# Nanobody edits against the energy transducer TonB from unclassified Acidocella

Target sequence: PSADQLGLFRQSMRDAVQAVANQVYPAAAQMAGQSGAAEVTFTYDNGQVTGIALSRSSGYPLLDQAALQAARIAHYPMPPQGFAGRVYSVTVEVIFRAAATSVDGD

Starting nanobody (both chains are numbered sequentially, without an antibody numbering scheme): QVQLQESGGGLVQPGGSLTLSCAASGYTGMLEVTGWFRQAPGKENEGVAAIPKSDTGPTYADSVKGRFTISRDNAKDTVYLRMNSLKPEDTAIYYCASSKDYPGFNQDKFYWGQGTQVTVSS

Modelled complex:
């Protein structure tokens, strides 16, 4: 497999984790105005991940915990053709960015 | 059904103090975290402080650390925000908010109060 294909594959895994992170941004962290990024490393094997560990803290325990959870429950893409049957070590940055929340539950 | 009622807002001089209260009523047993947001005119809503029901302790926005203290009186189902050393930039409508999920793994909306105005001006 080419370096371009590997890069796109790794990007797709980051995107899968980030999609979940956006959904699990802790309420307490939002209420306290906490934002930032954590780095998570895991082993990827044919759509499944193991060995999930925090490799760089966001500085906020709530965000770190959420990043680990996002990596645990993300829906990872299947390997592209030619990558099946291999095990990968993957590191992704998980971003928690403050977003406007609805006042009054409009 | 859960209702949140804020009180304690008002006009105060720079350097002054106020304490806001958020009284919860209804089925409050499911609430796991309560906190405060604020919205100044023309600005986005921002988180100020949160206090979980558990023993993990309160969290604060960097802009208010050391000046604001959030606390809970479980017997009254009331959360307080003690605001000291107030500055004009603290002027905003302060909204109490609460969530039944901690640390927040859900798509549920926050329960919101009606808001209480805090104005810091000479």
């Amino acid at each position: 497999p080419s370096a371009d294909q590997l890069g796109l594959f790794r990007q797709s895994m980051r995107d899968a984790v980030q999609a979940v992170a956006n959904q699990v941004y802790p309420a307490a962290a939002q209420m306290a105005g906490q934002s930032g990024a954590a780095e998570v490393t895991f082993t990827y094997d044919n759509g499944q991940v193991t060995g999930i560990a925090l490799s760089r803290s966001s500085g906020y325990p709530l965000l770190d915990q959420a990043a680990l959870q996002a990596a645990r429950i993300a829906h990872y893409p299947m390997p592209p053709q030619g990558f099946a049957g291999r095990v990968y070590s993957v590191t992704v940055e998980v971003i928690f960015r403050a977003a406007a929340t609805s006042v009054d539950g409009d | 059904q859960v209702q949140l009622q804020e009180s304690g807002g008002g006009l105060v001089q720079p350097g002054g103090s106020l304490t806001l209260s958020c009284a919860a009523s209804g089925y409050t047993g499911m609430l796991e975290v309560t906190g405060w947001f604020r919205q100044a005119p023309g600005k986005e809503n921002e988180g100020v402080a949160a206090i979980p029901k558990s023993d993990t302790g309160p969290t604060y926005a960097d802009s208010v650390k050391g000046r604001f203290t959030i606390s809970r009186d479980n017997a009254k189902d009331t959360v307080y925000l003690r605001m000291n050393s107030l500055k004009p930039e603290d002027t905003a409508i302060y909204y109490c908010a609460s969530s039944k999920d901690y640390p927040g793994f859900n798509q549920d909306k926050f329960y919101w109060g009606q808001g209480t105005q805090v104005t810091v001006s000479s």

All structures and binding effects described here are computational predictions, and confirming them would take experiments.

## Binder residues around target Met31

G35Q, in CDR1, makes the modelled interaction weaker than that of the starting design, which is the first incumbent. Binder Gly35 only grazes Met31 on a target helix, and with glutamine there the complex has no reliable pose. Glycine has no side chain, so it probably leaves room for the methionine that glutamine would occupy.

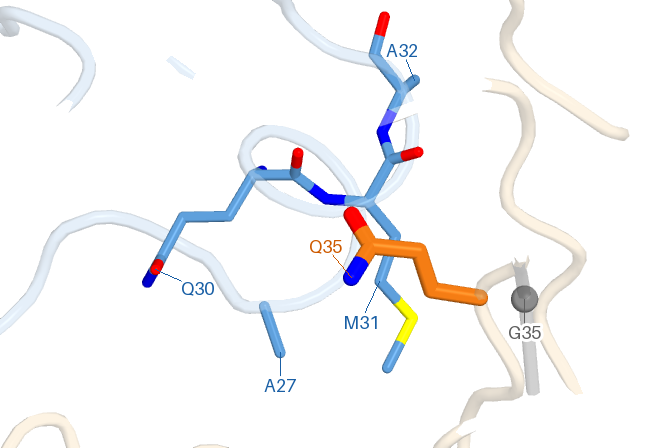
G35Q near target Ala27, Gln30, Met31 and Ala32, with the old side chain in gray, the new one in orange and target residues in blue. Here and below, any dashes link polar atoms that lie close in one sampled model; the text follows the consensus of the predictions, so the two can differ.

With S99K, in CDR3, computed binding stays about level, and the edit is not kept. The serine lightly brushes target Ala27 and Met31, whereas the lysine rests against Ala27, presumably through its hydrocarbon stem. Binder Thr59 also meets target Ala32, but neither contact brings a net benefit.

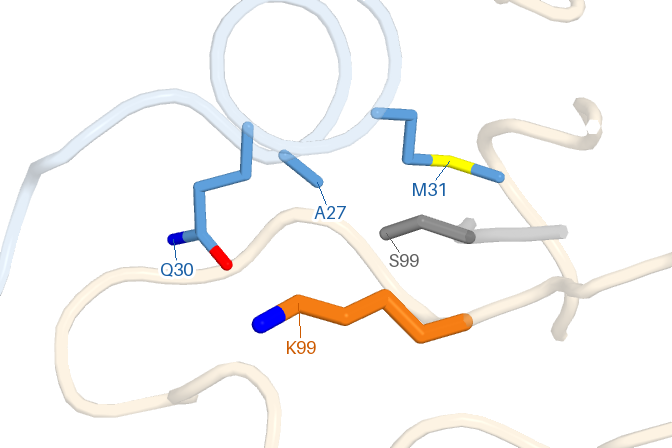
S99K with target Ala27, Gln30 and Met31.

The CDR3 mutant F110K ranks lower than the incumbent. Binder Phe110 lies against target Ala27, Gln30 and Met31, and its replacement leaves the model without a dependable binding arrangement. A flexible, charged chain is likely a poor substitute for a flat ring on this largely nonpolar patch.

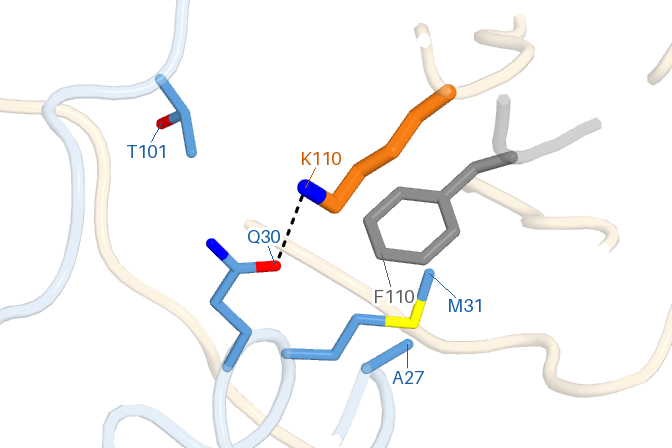
F110K with target Ala27, Gln30, Met31 and Thr101.

Computed binding goes down with A50W, in CDR2. The methyl group of binder Ala50 sits against target Ala28 and Met31, while the tryptophan mutant cannot be docked with confidence. Both side chains are nonpolar, so the likely difficulty is fitting an indole where the helix approaches so closely.

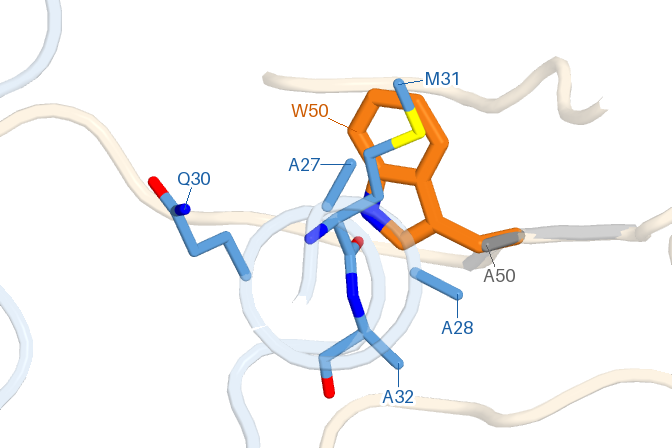
A50W beside target Ala27, Ala28, Gln30, Met31 and Ala32.

F110D gives a predicted loss. The phenyl ring that covers target Ala27, Gln30 and Met31 becomes a short carboxylate, and no trustworthy pose emerges. Since both charges fare poorly here, the missing nonpolar surface probably matters more than the sign of the charge.

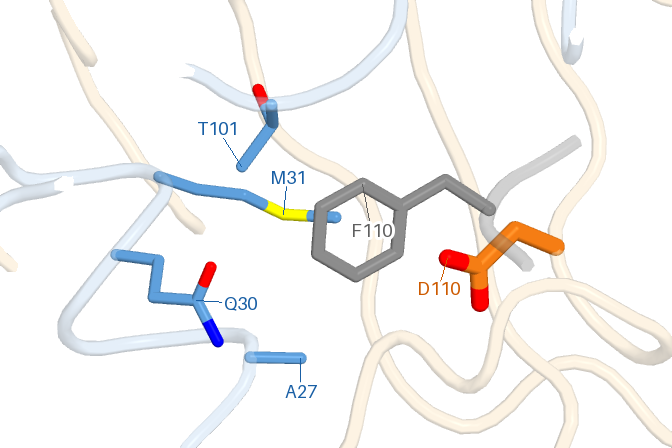
F110D with target Ala27, Gln30, Met31 and Thr101.

S98V, in CDR3, leaves the modelled interaction essentially unchanged. Valine, like serine, makes only glancing contact with target Met31, so its nonpolar branches find little to cover. Binder Thr59 again reaches target Ala32 without a clear effect, and the starting design remains the incumbent.

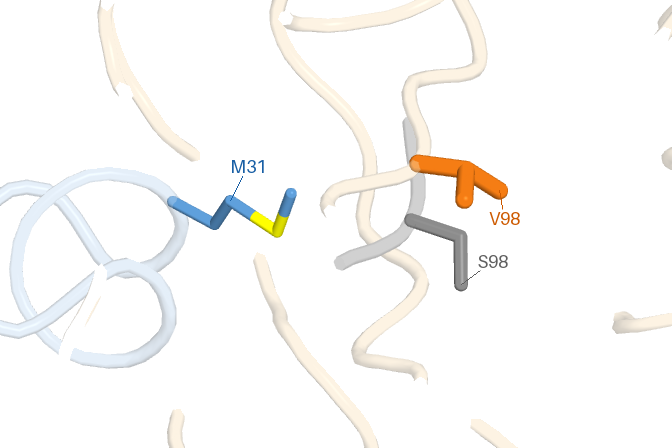
S98V near target Met31.

## CDR3 along target residues 23 to 30

P103T gives a predicted gain and becomes the incumbent. Binder Pro103 forms a main-chain hydrogen bond with the backbone of target Ala27, whereas the threonine settles against target Val24. Elsewhere, binder Thr59 gains contact with target Ala32 and Gln34, and binder Asp62 packs against target Tyr60. Removing the proline ring may free CDR3 to seat differently, although the benefit cannot be assigned to any single contact.

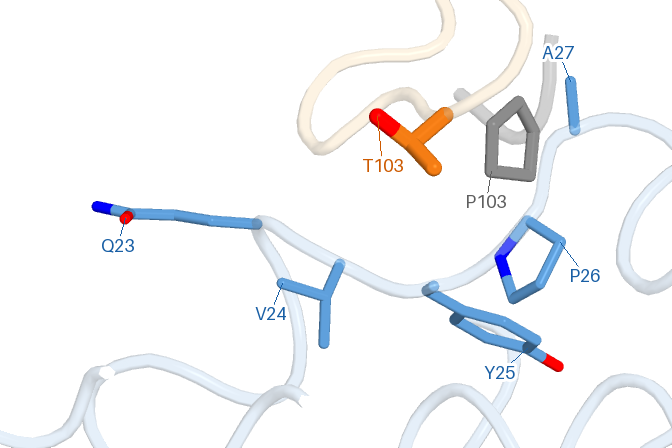
P103T alongside target Gln23, Val24, Tyr25, Pro26 and Ala27.

The modelled interaction gets weaker when G104D is added to this new incumbent. The backbone of binder Gly104 hydrogen-bonds to the backbone of target Tyr25 and also to Gln30, but the aspartate mutant has no well-defined pose. Glycine permits close approach and unusual backbone angles, either of which these bonds may require.

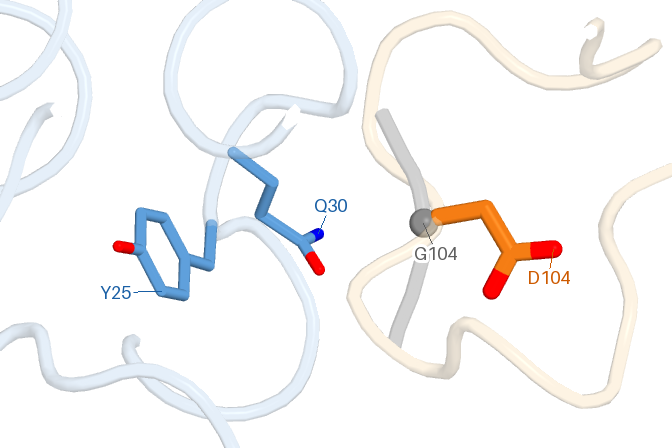
G104D with target Tyr25 and Gln30.

## The CDR1 and CDR3 surface facing the target helix

S98N ranks about level with the incumbent and is set aside. Asparagine only skims target Met31, as serine does. With valine also neutral, binder position 98 appears too peripheral for modest changes in size or polarity to matter.

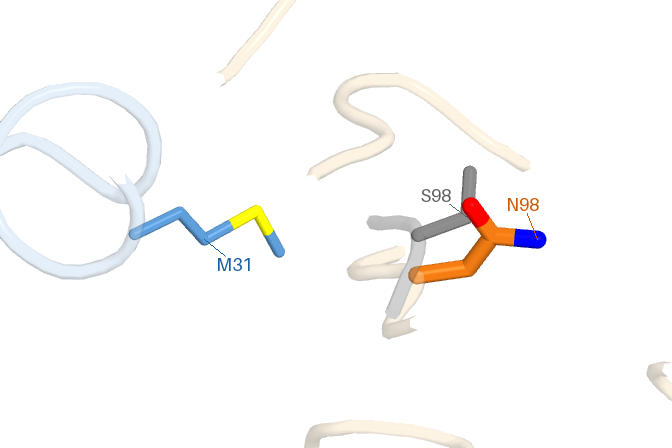
S98N near target Met31.

Computed binding drops sharply with G35H. The slight contact between binder Gly35 and target Met31 gives way to a complex that cannot be modelled reliably. Histidine and glutamine both add bulk, which supports the inference that this CDR1 position contributes by leaving space.

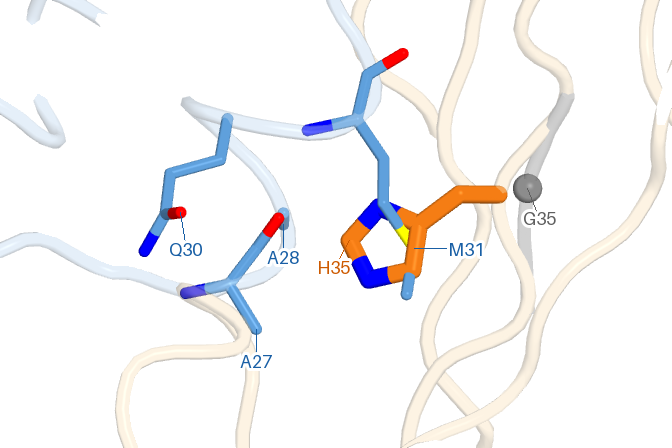
G35H beside target Ala27, Ala28, Gln30 and Met31.

A97Y, at the start of CDR3, produces a large predicted loss. Binder Ala97 lies just within reach of target Met31, and with tyrosine no convincing pose is found. The ring probably overfills the space, crowding either the methionine or neighbouring binder residues.

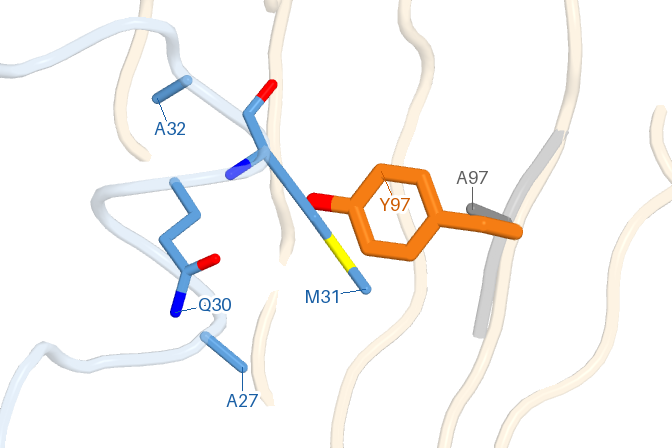
A97Y beside target Ala27, Gln30, Met31 and Ala32.

With F110W the modelled interaction gets stronger, and the edit joins P103T in the incumbent. Before this edit, binder Phe110 contacts target Ala27 and Met31, and the larger indole extends to Gln30 as well. Binder Val33 now reaches target Ala27, while binder Thr103 hydrogen-bonds to the backbone of target Gln23 and meets Tyr25. Binder Thr59 loses target Gln34, and binder Trp112 loses target Val103. Set beside the lysine and aspartate mutants, this suggests that position 110 benefits from a broad aromatic face.

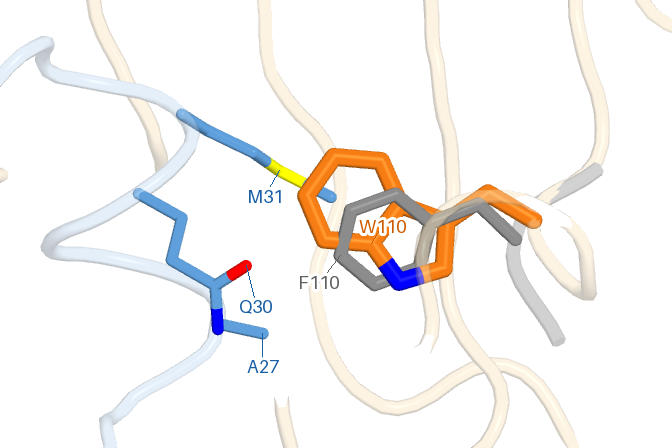
F110W with target Ala27, Gln30 and Met31.

## CDR2 and the start of CDR3

T59H, in CDR2, ranks higher and is carried forward with the two earlier edits. Binder Thr59 touches target Ala32 and Leu62, while histidine retains only Leu62. The imidazole may fit the leucine better while staying compatible with water, but the contacts alone do not explain the gain.

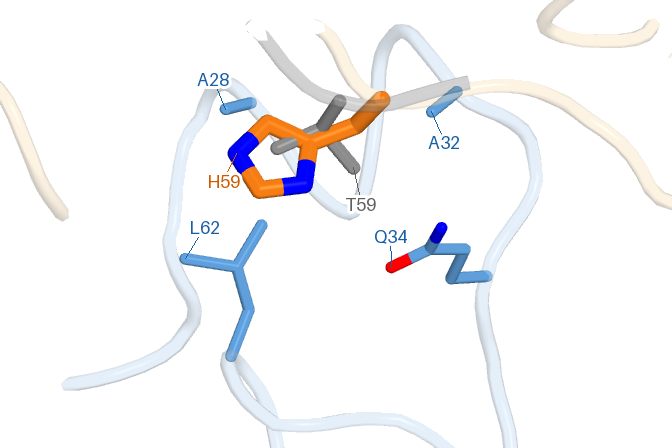
T59H with target Ala28, Ala32, Gln34 and Leu62.

A97V makes no appreciable difference to computed binding and is not adopted. Valine turns the faint contact with target Met31 into proper packing, and binder Phe37 meets target Gln30. Position 97 thus seems to have room for a small branched side chain, though not for tyrosine, and filling that room earns nothing evident.

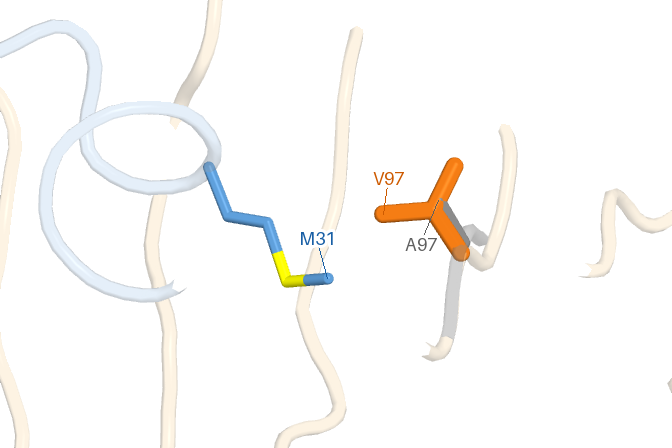
A97V near target Met31.

The ranking holds roughly steady with T56S, in CDR2, so the incumbent stands. Neither threonine nor serine keeps a persistent contact with the target, and removing a methyl group here would be expected to matter little.

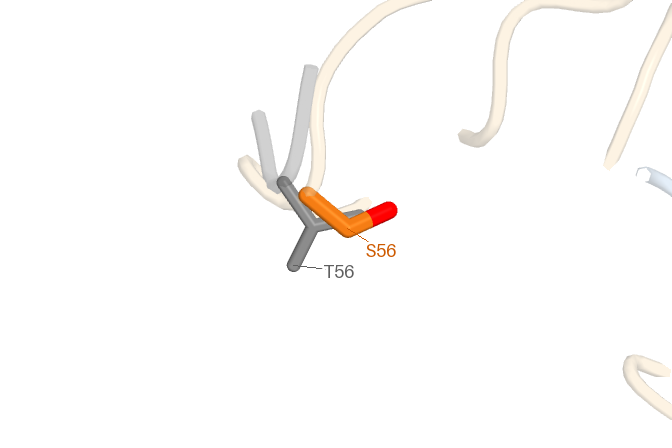
T56S, with no target residue near enough to be drawn.

## The CDR3 and CDR2 flanks

F105T, in CDR3, yields neither a clear predicted gain nor a loss, and phenylalanine stays. Binder Phe105 shares a backbone hydrogen bond with target Asn22 and lies against Asn22, Tyr25, Gln30 and Ala99. Threonine keeps only the packing with Asn22 and Tyr25, and binder Thr103 loses target Pro26. The contacts do not show why this costs so little, but the ring is apparently dispensable.

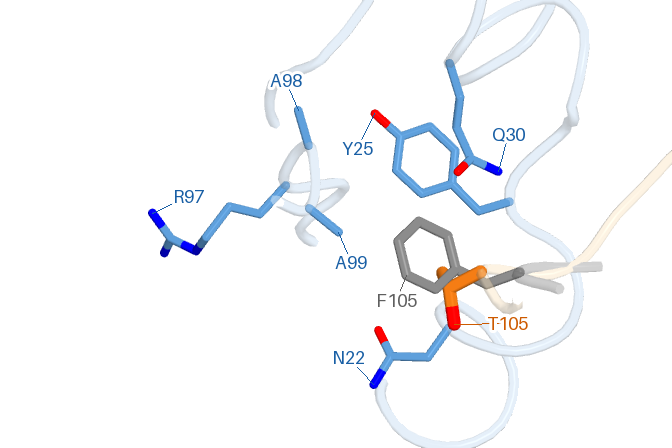
F105T with target Asn22, Tyr25, Gln30, Arg97, Ala98 and Ala99.

Computed binding goes down with H59L, and histidine is retained. Leucine preserves the contact with target Leu62 and adds Ala28, so more nonpolar contact is not sufficient here. As histidine outranks both threonine and leucine, its flat shape or polar ring may be what suits the site.

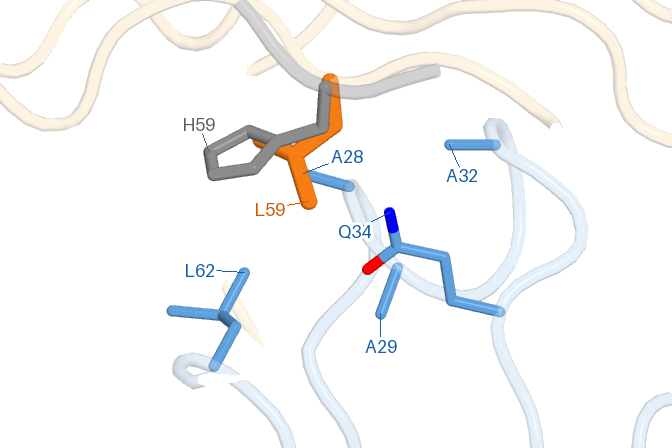
H59L with target Ala28, Ala29, Ala32, Gln34 and Leu62.

Y102G, in CDR3, ranks below the incumbent. The backbone hydrogen bond from binder position 102 to target Ala27 survives, and binder Phe105 gains target Gln23. However, neighbouring Thr103 loses its hydrogen bond to the backbone of target Gln23 and its packing against Val24 and Tyr25. Tyrosine may therefore help hold the loop in a shape that the more flexible glycine does not maintain.

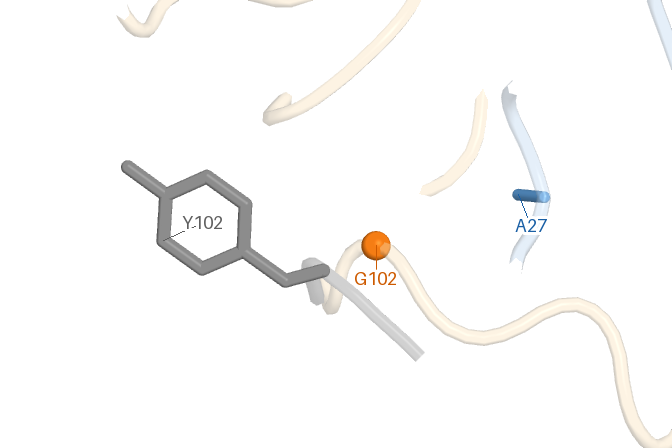
Y102G near target Ala27.

## The complete interface

The best design combines P103T, F110W and T59H. It ranks far higher than the starting nanobody in predicted binding, and its modelled interface is of moderate confidence.

Final sequence: QVQLQESGGGLVQPGGSLTLSCAASGYTGMLEVTGWFRQAPGKENEGVAAIPKSDTGPHYADSVKGRFTISRDNAKDTVYLRMNSLKPEDTAIYYCASSKDYTGFNQDKWYWGQGTQVTVSS

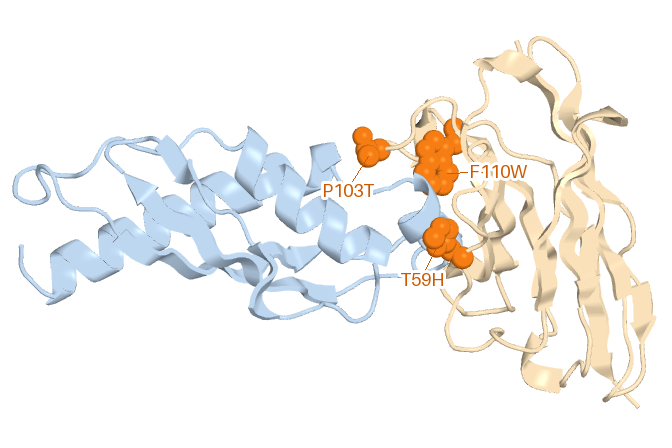
The final complex, with the target in pale blue, the binder in pale orange and side chains that differ from the start as orange spheres.

The predictions favor a close, mostly nonpolar fit around the target helix bearing Ala27, Ala28, Gln30 and Met31. Binder Val33, Phe37, Ala50 and Trp110 surround Met31, while the backbones of binder Val48 and Ala49 hydrogen-bond to its main chain. Position 110 does best with a large aromatic side chain, whereas positions 35, 50 and 97 suit small ones: glycine, alanine, and alanine or valine, respectively.

Along target residues 22 to 30, the models favor a CDR3 that can form hydrogen bonds with the target backbone, with tyrosine at 102, threonine at 103 and glycine at 104. Opposite target Leu62, histidine is the preferred residue among those tried at binder position 59. Positions 56, 98, 99 and 105 tolerate the edits tested without benefiting from them.

The predictions argue against charge at 110, aspartate at 104, glycine at 102, leucine in place of His59 and, above all, bulky side chains at 35, 50 or 97, where target Met31 appears to need room.